A binder for this site on ATP synthase subunit delta, from an unclassified Flavobacteriales organism, has to cover a chemically mixed surface. Helices, strands and loops place leucines, isoleucines, valines and a tyrosine among charged side chains and backbone polar groups. Burying the nonpolar parts is favorable only if the shapes match and any polar group covered along the way finds a partner to replace water.

Target sequence: MQNNKVSYRYALALFSLAKEKNLQNSVLIDCEFILSEFNKADELFTIIKNPTINKAIKKNLFTKVFSQNIQPITMDFISLLLKKGRESILPIILENYNSLHNKEKNIIVAELISSKNIENSLVETIKDKLSVLGSVTLKKTLNPQLIGGVVIKIGDLLYDASVKKQIMNVKRTLKL

Starting binder, a 63-residue minibinder: MSRERKSKILKAVLEIIEPLVDQQGAEIFLGFDQLKEEVLEVDNEEIAELYERVKRKIEKYEQ

In silico complex, binder last:
């Protein structure tokens, strides 16, 4: 993460340009698409991280994989990163773009992590309660390692109400 | 983050935990204790009363 300031500056530049052209949501969709392709294919990560691979080869690959599914502004941005030798941090830049977009729209990303499936009626109650905070995207995740209970993540805030946490605190209280 | 924003988030979290206690019983715990410090920080009577209500519900399940 040594390039955090650089990745943020590139993300802000892309975000500002997208806003100027009224393409903020279209570019967000492109970011999500590109990130999903990196998650599907480990070789894309290997290729962008390898400094011995020719930039023209990297550009041809990105064009083949992405260009038919993303906006020209997004593809031009990728080409700029290649020219500047910053393609290795492309995934981090796109994650920063998504964060800037969510912050601009007051979109709150909430995650409900549970050891057991949560009834749909309760999930809808949770969504309703969270809606007072703004536009909320709720993600459900099942994690049996919690043993029981739930963990609630709202943006950067974490609220751990799991059996695993309760057990750890009892051990601490008993000085074990 | 502003005090008003913290209060809104904290209120929403307490309102989510309460029905989760009904479904999951006393197994929901100890992250709740961490909320006491946040409840005191926002210094809001409505939120303090909500915190104590949820606490009593959790304690009732533990008996």
């Amino acid at each position: 993460m040594q390039n955090n300031k650089v990745s943020y500056r590139y993300a802000l530049a892309l975000f500002s340009l997208a806003k100027e052209k009224n393409l903020q949501n279209s570019v967000l969709i492109d970011c999500e698409f590109i990130l999903s392709e990196f998650n599907k294919a480990d070789e894309l990560f290997t290729i962008i991280k390898n400094p011995t691979i020719n930039k023209a080869i990297k550009k041809n690959l990105f064009t083949k994989v992405f260009s038919q599914n993303i906006q020209p502004i997004t593809m031009d941005f990728i080409s700029l990163l290649l020219k500047k030798g910053r393609e290795s941090i492309l995934p981090i830049i796109l994650e920063n773009y998504n964060s800037l977009h969510n912050k601009e729209k007051n979109i709150i990303v909430a995650e409900l992590i549970s050891s057991k499936n949560i009834e749909n009626s309760l999930v809808e109650t949770i969504k309703d309660k969270l809606s007072v905070l703004g536009s909320v995207t709720l993600k459900k995740t099942l994690n049996p390692q919690l043993i029981g209970g739930v963990v609630i993540k709202i943006g950067d805030l974490l609220y751990d109400a799991s059996v695993k946490k309760q057990i750890m605190n009892v051990k601490r209280t008993l000085k074990l | 983050m502003s005090r008003e924003r913290k209060s809104k988030i904290l209120k929403a979290v307490l309102e989510i935990i309460e029905p989760l206690v009904d479904q999951q019983g006393a197994e929901i715990f100890l992250g709740f204790d961490q909320l006491k410090e946040e409840v005191l920080e926002v210094d809001n009577e409505e939120i303090a009363e909500l915190y104590e209500r949820v606490k009593r519900k959790i304690e009732k399940y533990e008996q």

All structures and effects on binding described here were computed, and none has been checked by experiment. The starting design had no reliably modelled position on the target. Edits always refer to the binder.

## Variant 1: V13F/A26E

V13F/A26E was a poorer predicted binder than the starting design. It put a bulky aromatic ring in helix 1 and a negative charge in helix 2. Neither design docked convincingly, so there were no contacts to explain the difference.

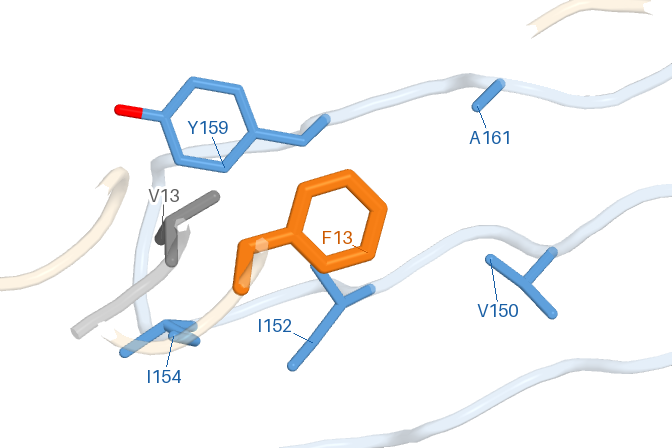
V13F near target V150, I152, I154 and Y159, with the old side chain in gray, the new one in orange and target residues in blue. Only one of the repeated predictions is pictured each time, with dashes for its possible hydrogen bonds; the description keeps to bonds found in a majority of the models.

## Variant 2: I9D/L30V

With I9D/L30V, predicted affinity fell. Aspartate replaced a nonpolar side chain in helix 1 with a charge that is costly to bury, while valine shortened one in helix 2. Either could have mattered, but the binder's placement remained uncertain.

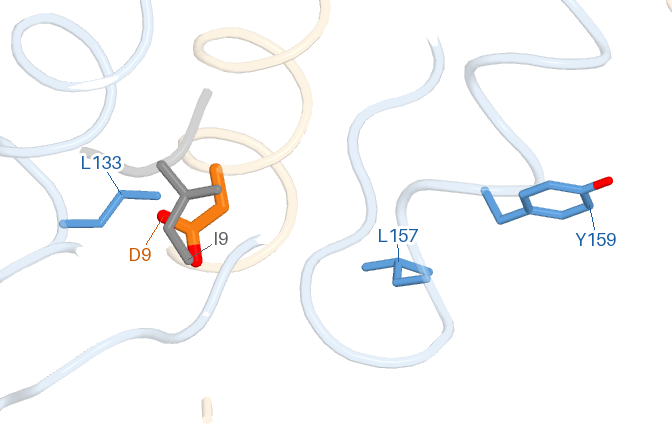
I9D with target L133, L157 and Y159.

## Variant 3: Q24L/I28P/F29V

Q24L/I28P/F29V left predicted binding essentially unchanged. In helix 2, P28 only grazed target G149's neighbor V150, and V29 made no lasting contact; nor did L24 in helix 1. The new side chains thus offered the target very little, and the starting design remained the best so far.

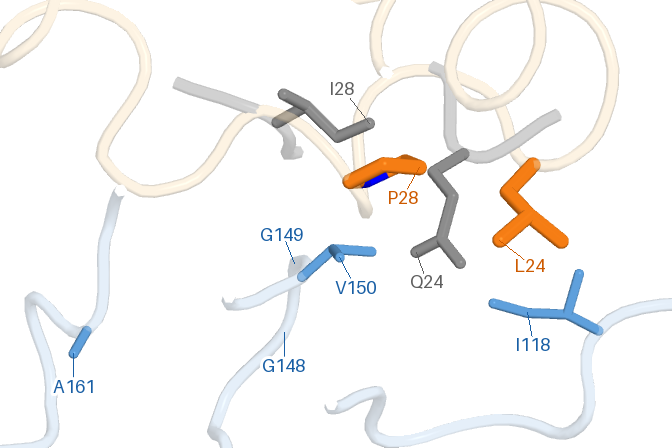
I28P and Q24L with target I118, G148, G149, V150 and A161.

## Variant 4: I16N/L30W

I16N/L30W was expected to reduce affinity. Helix 1 exchanged a hydrophobic side chain for a small amide, and helix 2 gained a large indole ring. Without a dependable pose, the two effects could not be separated.

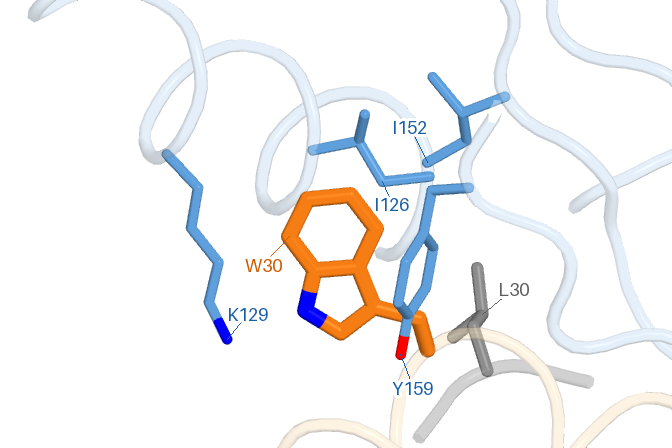
L30W with target I126, K129, I152 and Y159, the old binder laid onto the new pose.

## Variant 5: K6R

Predicted binding was about the same with K6R. This helix 1 edit kept a long, positively charged side chain, and the binder still found no definite place on the target.

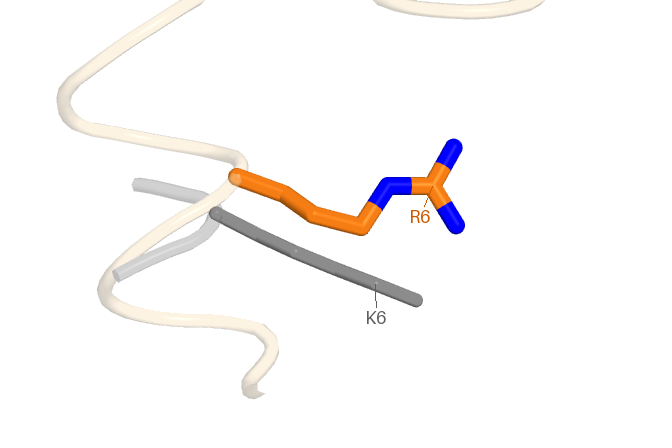
K6R, with no target residue close enough to be drawn.

## Variant 6: I16T/E27D

I16T/E27D was less likely to bind, by the model. Threonine kept the branching of isoleucine but was smaller and more polar, and aspartate shortened an acidic side chain in helix 2. The pose stayed unresolved. Both polar replacements of I16 had now fared worse, hinting at a need for hydrophobic bulk there, although each came with another edit.

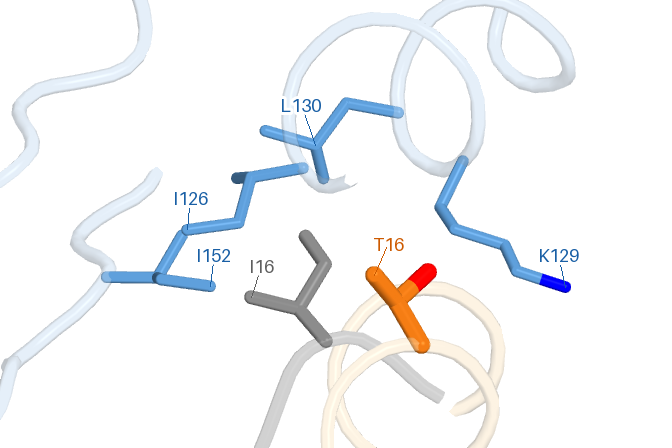
I16T with target I126, K129, L130 and I152.

## Variant 7: Q23L/A26L/L30W

Q23L/A26L/L30W reduced predicted binding. All three edits added nonpolar surface to helices 1 and 2, yet no credible complex emerged. Extra hydrophobicity presumably helps only where it meets a matching surface.

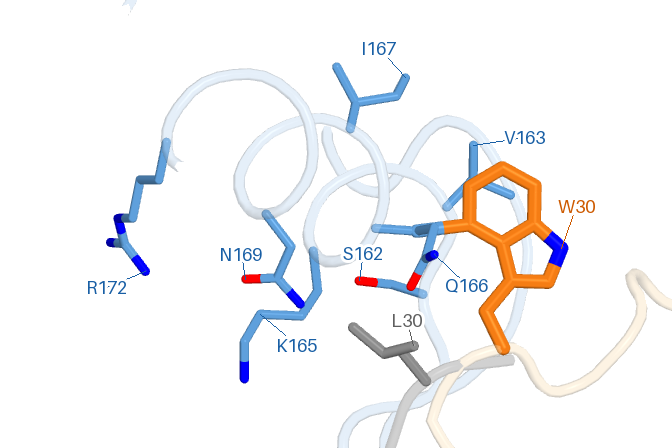
L30W with target S162, V163, K165, Q166 and N169.

## Variant 8: L35V

L35V was expected to enhance affinity, and it became the best design so far. The binder now took up a defined pose, with V35 in helix 2 lightly touching target Y159. So small a contact hardly explained the gain. The shorter side chain may instead have let the helices settle against the target's strands.

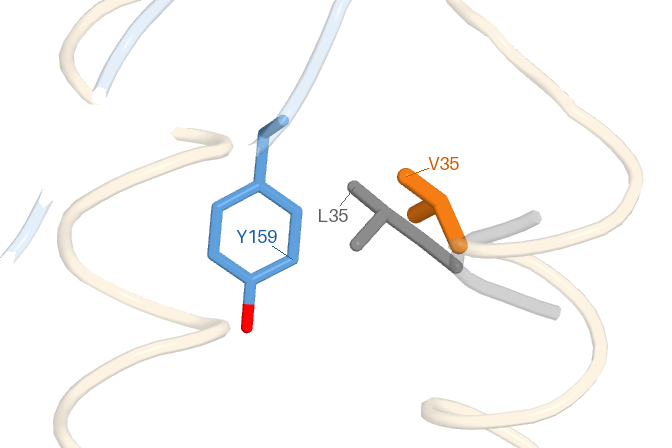
L35V beside target Y159.

## Variant 9: E15V/I28F/F29W

E15V/I28F/F29W was a much poorer predicted binder than the L35V design. Before the edits, binder E15 had rested against target K129 and I28 against G149, while F29 had packed on Q166 and formed a backbone hydrogen bond with A161. Afterwards the pose was lost. Larger rings may have crowded the spot where the backbones approached, and valine removed a negative charge beside a lysine, but no single edit could be blamed.

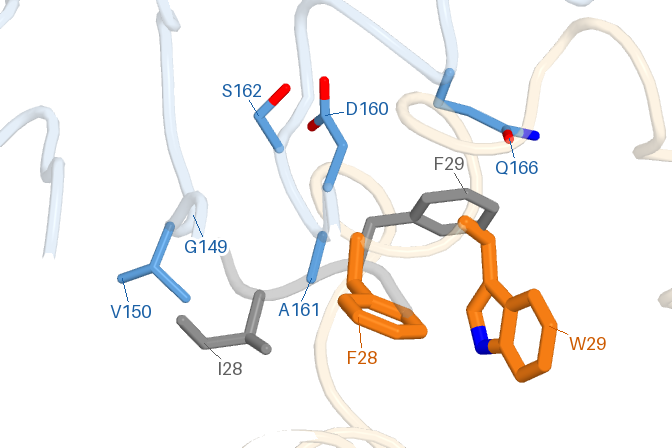
F29W and I28F with target G149, V150, A161 and Q166, the variant laid onto the earlier design's pose.

## Variant 10: M1F/I9L

Predicted affinity fell sharply with M1F/I9L. The binder's terminal M1 had lain against target L157, and I9 had nestled among L133, L157 and Y159. The variant no longer docked reliably. Both replacements were hydrophobic, suggesting a problem of shape: leucine branches farther from the backbone than isoleucine, and phenylalanine is less pliable than methionine.

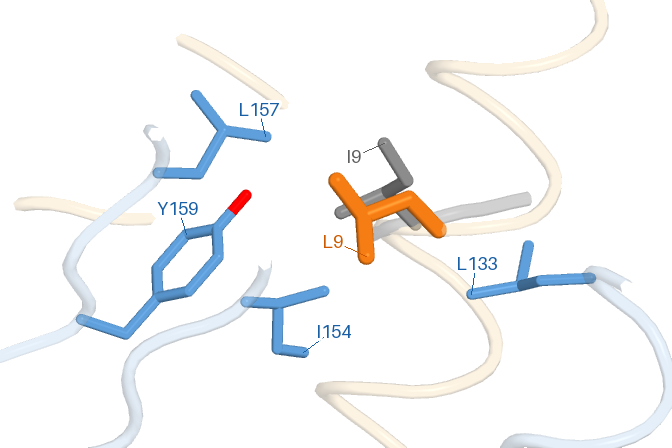
I9L with target L133, I154, L157 and Y159.

## Variant 11: L20R

L20R made binding far less likely, by the model. In helix 1, L20 had packed against target L122 and V150; with arginine there, the binder had no stable placement. This single edit probably failed because it forced a long, charged group onto a nonpolar patch that leucine had fitted.

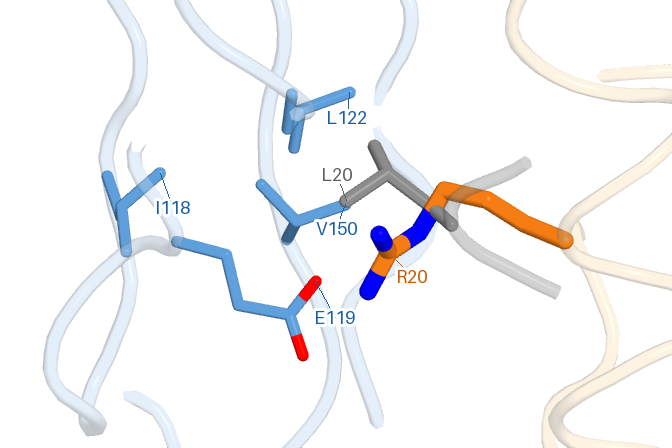
L20R with target I118, E119, L122 and V150.

## Variant 12: R5F/L20V/E38Q

R5F/L20V/E38Q greatly reduced predicted binding. Binder R5 had brushed target I108 and L133, L20 had covered L122 and V150, and E38 had both packed on and hydrogen-bonded to Y159. No clear pose survived. Valine may have been too short to fill the place of L20, which would agree with L20R in favoring leucine's fit, but the other edits could also have contributed.

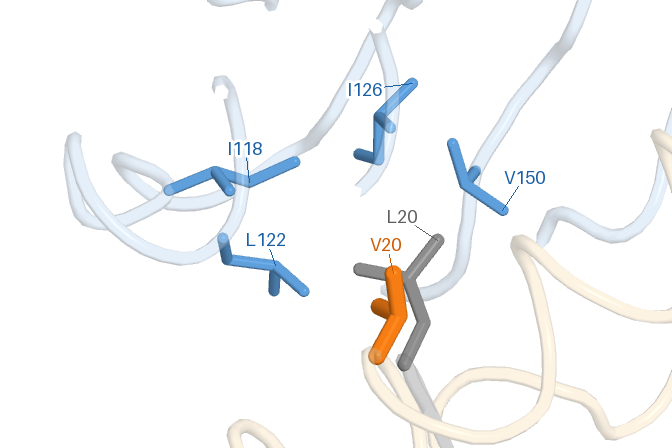
L20V with target I118, L122, I126 and V150.

## Variant 13: P19T/I28A/Q34N

P19T/I28A/Q34N was a far better predicted binder, and it replaced L35V alone as the best design so far. The pose shifted. Where I28 had packed against target G149, A28 formed a backbone-to-backbone hydrogen bond with it, plausibly because a small side chain allowed a closer approach. Q34 had bonded to the backbone of target L158 and leaned on Y159; the shorter N34 bonded to the backbone of D160 and S162 and packed on K165 and Q166.

In helix 1, P19 had packed on target L122, whereas T19 only skimmed L122, T125 and K129, though removing proline may have relaxed the helix. Binder K8 gained a hydrogen bond to the backbone of V132 and a contact with L133, and I9 reached I154. F29 left Q166, and E38 lost its hydrogen bond to Y159. The gain belonged to the three edits together.

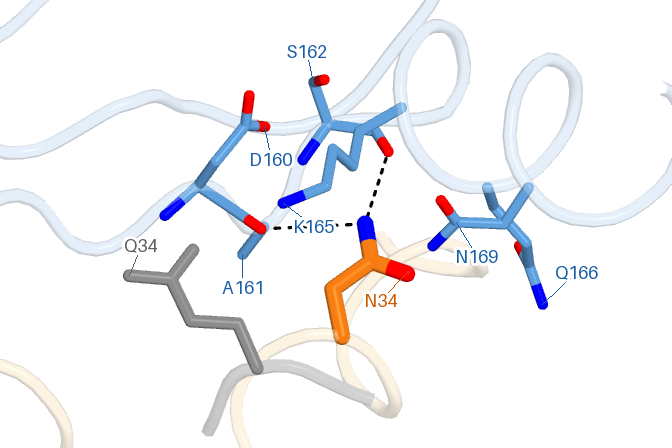
Q34N with target D160, S162, K165 and Q166, the old binder laid onto the new pose.

## Variant 14: K8R

K8R made no real difference to predicted affinity and was not kept. Arginine preserved the hydrogen bond to the backbone of target V132 but not the packing on L133. Binder R5 and Q24 also lost hydrogen bonds to the backbone of L133 and N117, respectively, and L20 lost touch with I118. These losses did not show in the outcome.

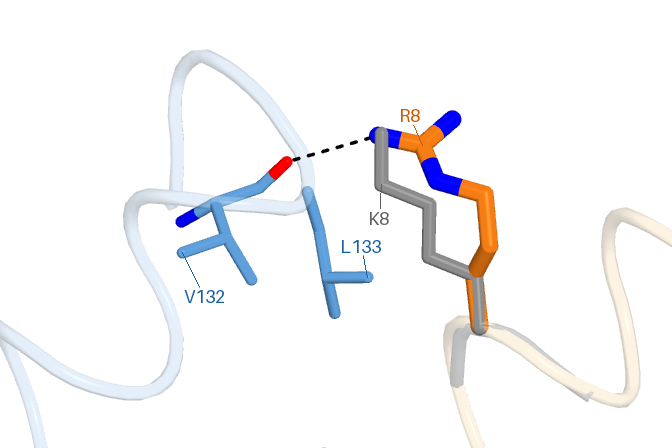
K8R with target V132 and L133.

## Variant 15: E38Q/Y61Q

Predicted binding improved with E38Q/Y61Q, and both edits were carried forward. Like E38, Q38 packed on target Y159, but it added a hydrogen bond to the backbone of L158. An amide can donate to a backbone carbonyl, which a charged carboxylate cannot. Position 61, in helix 3, had no persistent target contact either way. Elsewhere, binder T19 settled onto L122, and Q24 exchanged its bond to N117 for packing on K116.

The new bond made E38Q the likelier contributor, though it was not isolated. The same edit had been part of variant 12, with different companions and before the pose shifted.

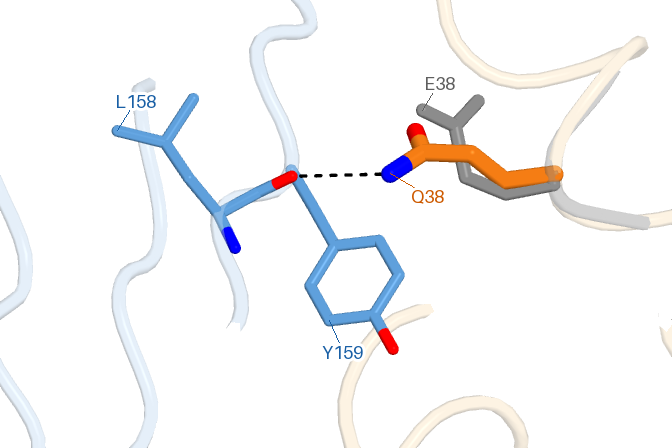
E38Q with target L158 and Y159.

## Variant 16: M1P/T19I

With M1P/T19I, predicted affinity rose, giving a new best design so far. P1 kept the contact that methionine had made with target L157. T19 had packed on L122, and I19 extended this to K129, whose long aliphatic stem can suit a nonpolar neighbor. Binder Q24 gained a hydrogen bond to S114, while L20 lost contact with L122. The wider coverage by isoleucine was a plausible cause, but proline's share was unknown.

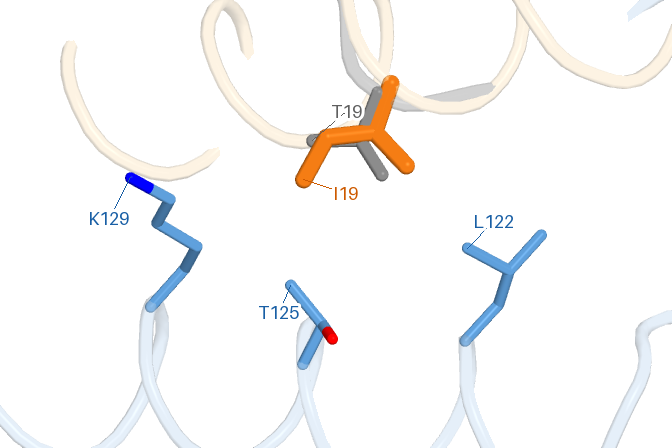
T19I with target L122, T125 and K129.

## Variant 17: A12V

A12V left predicted binding much as it was. In helix 1, A12 had scarcely reached target K129 and L133, whereas V12 packed on both and on L130. The added contact brought no clear benefit, perhaps because valine is less suited to a helix than alanine, and A12 was retained.

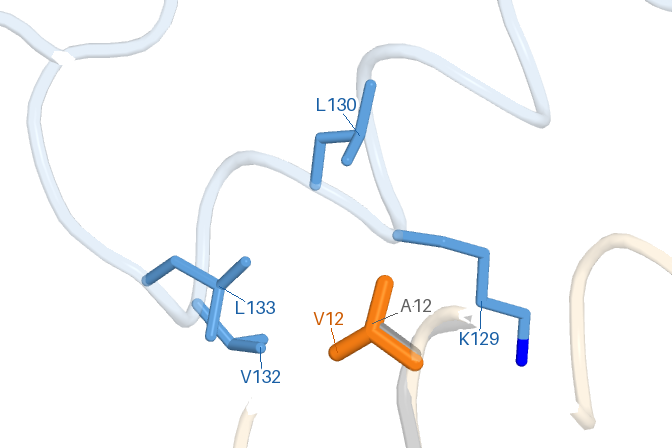
A12V with target K129, L130, V132 and L133.

## Variant 18: K8R/A12V

K8R/A12V was neither a better nor a poorer predicted binder than the best design so far. V12 again packed on target K129, L130 and L133. R8 replaced the glancing contact of K8 on L133 with a hydrogen bond to the backbone of V132, while binder R5 lost its bond to the backbone of L133. That trade may have evened out, and neither edit was kept.

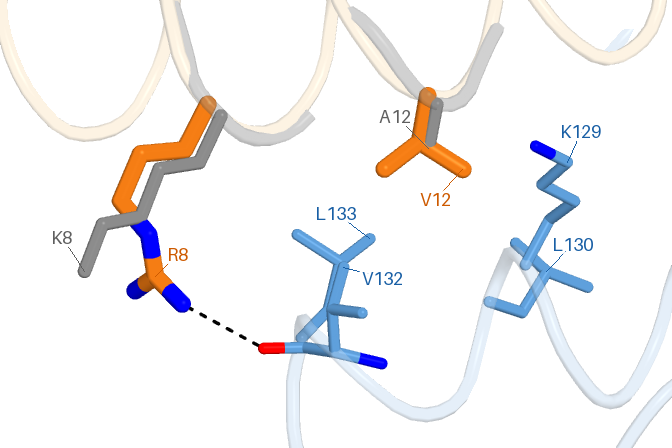
A12V and K8R with target K129, L130, V132 and L133.

## What the target wants

The best design overall was variant 16, carrying M1P/P19I/I28A/Q34N/L35V/E38Q/Y61Q. It had a confidently modelled interface and was a far better predicted binder than the start.

Final sequence: PSRERKSKILKAVLEIIEILVDQQGAEAFLGFDNVKEQVLEVDNEEIAELYERVKRKIEKQEQ

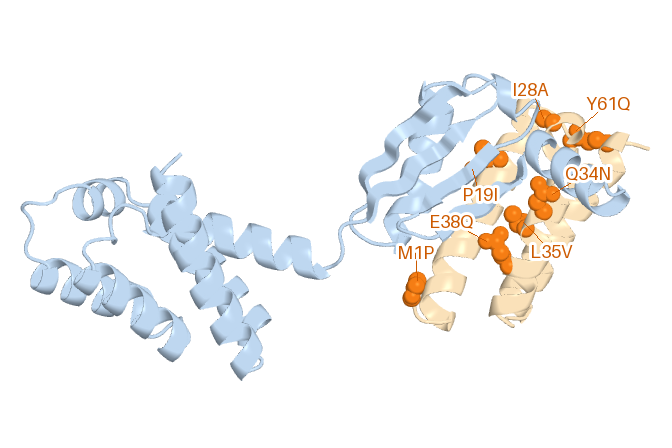
The final complex, with the target in pale blue, the binder in pale orange and side chains that differ from the start as orange spheres.

The predictions favored a well-fitted aliphatic face on binder helix 1. I9 packed on target L133, I154, L157 and Y159; V13 on I152 and Y159; I16 on I126, L130 and I152; I19 on L122 and K129; and L20 on I118 and V150. Target Y159 was a hub, also met by binder L10, V35 and Q38.

Around this face, the predictions favored polar groups that pair with the target's backbone: R5 with L133, N34 with D160 and S162, and Q38 with L158, while Q24 bonded to S114. Helix 2 did best with valine at 35 and a small residue at 28, whose backbone met target G149 as F29 packed on G149 and V150.

The clearest thing to avoid was a charge at binder position 20. Variants with polar residues at 9 or 16, leucine at 9, valine at 20 or larger rings at 13, 28 and 29 were also poorer predicted binders, although those edits were never tried alone. Arginine at 6 or 8 and extra bulk at 12 brought no predicted gain.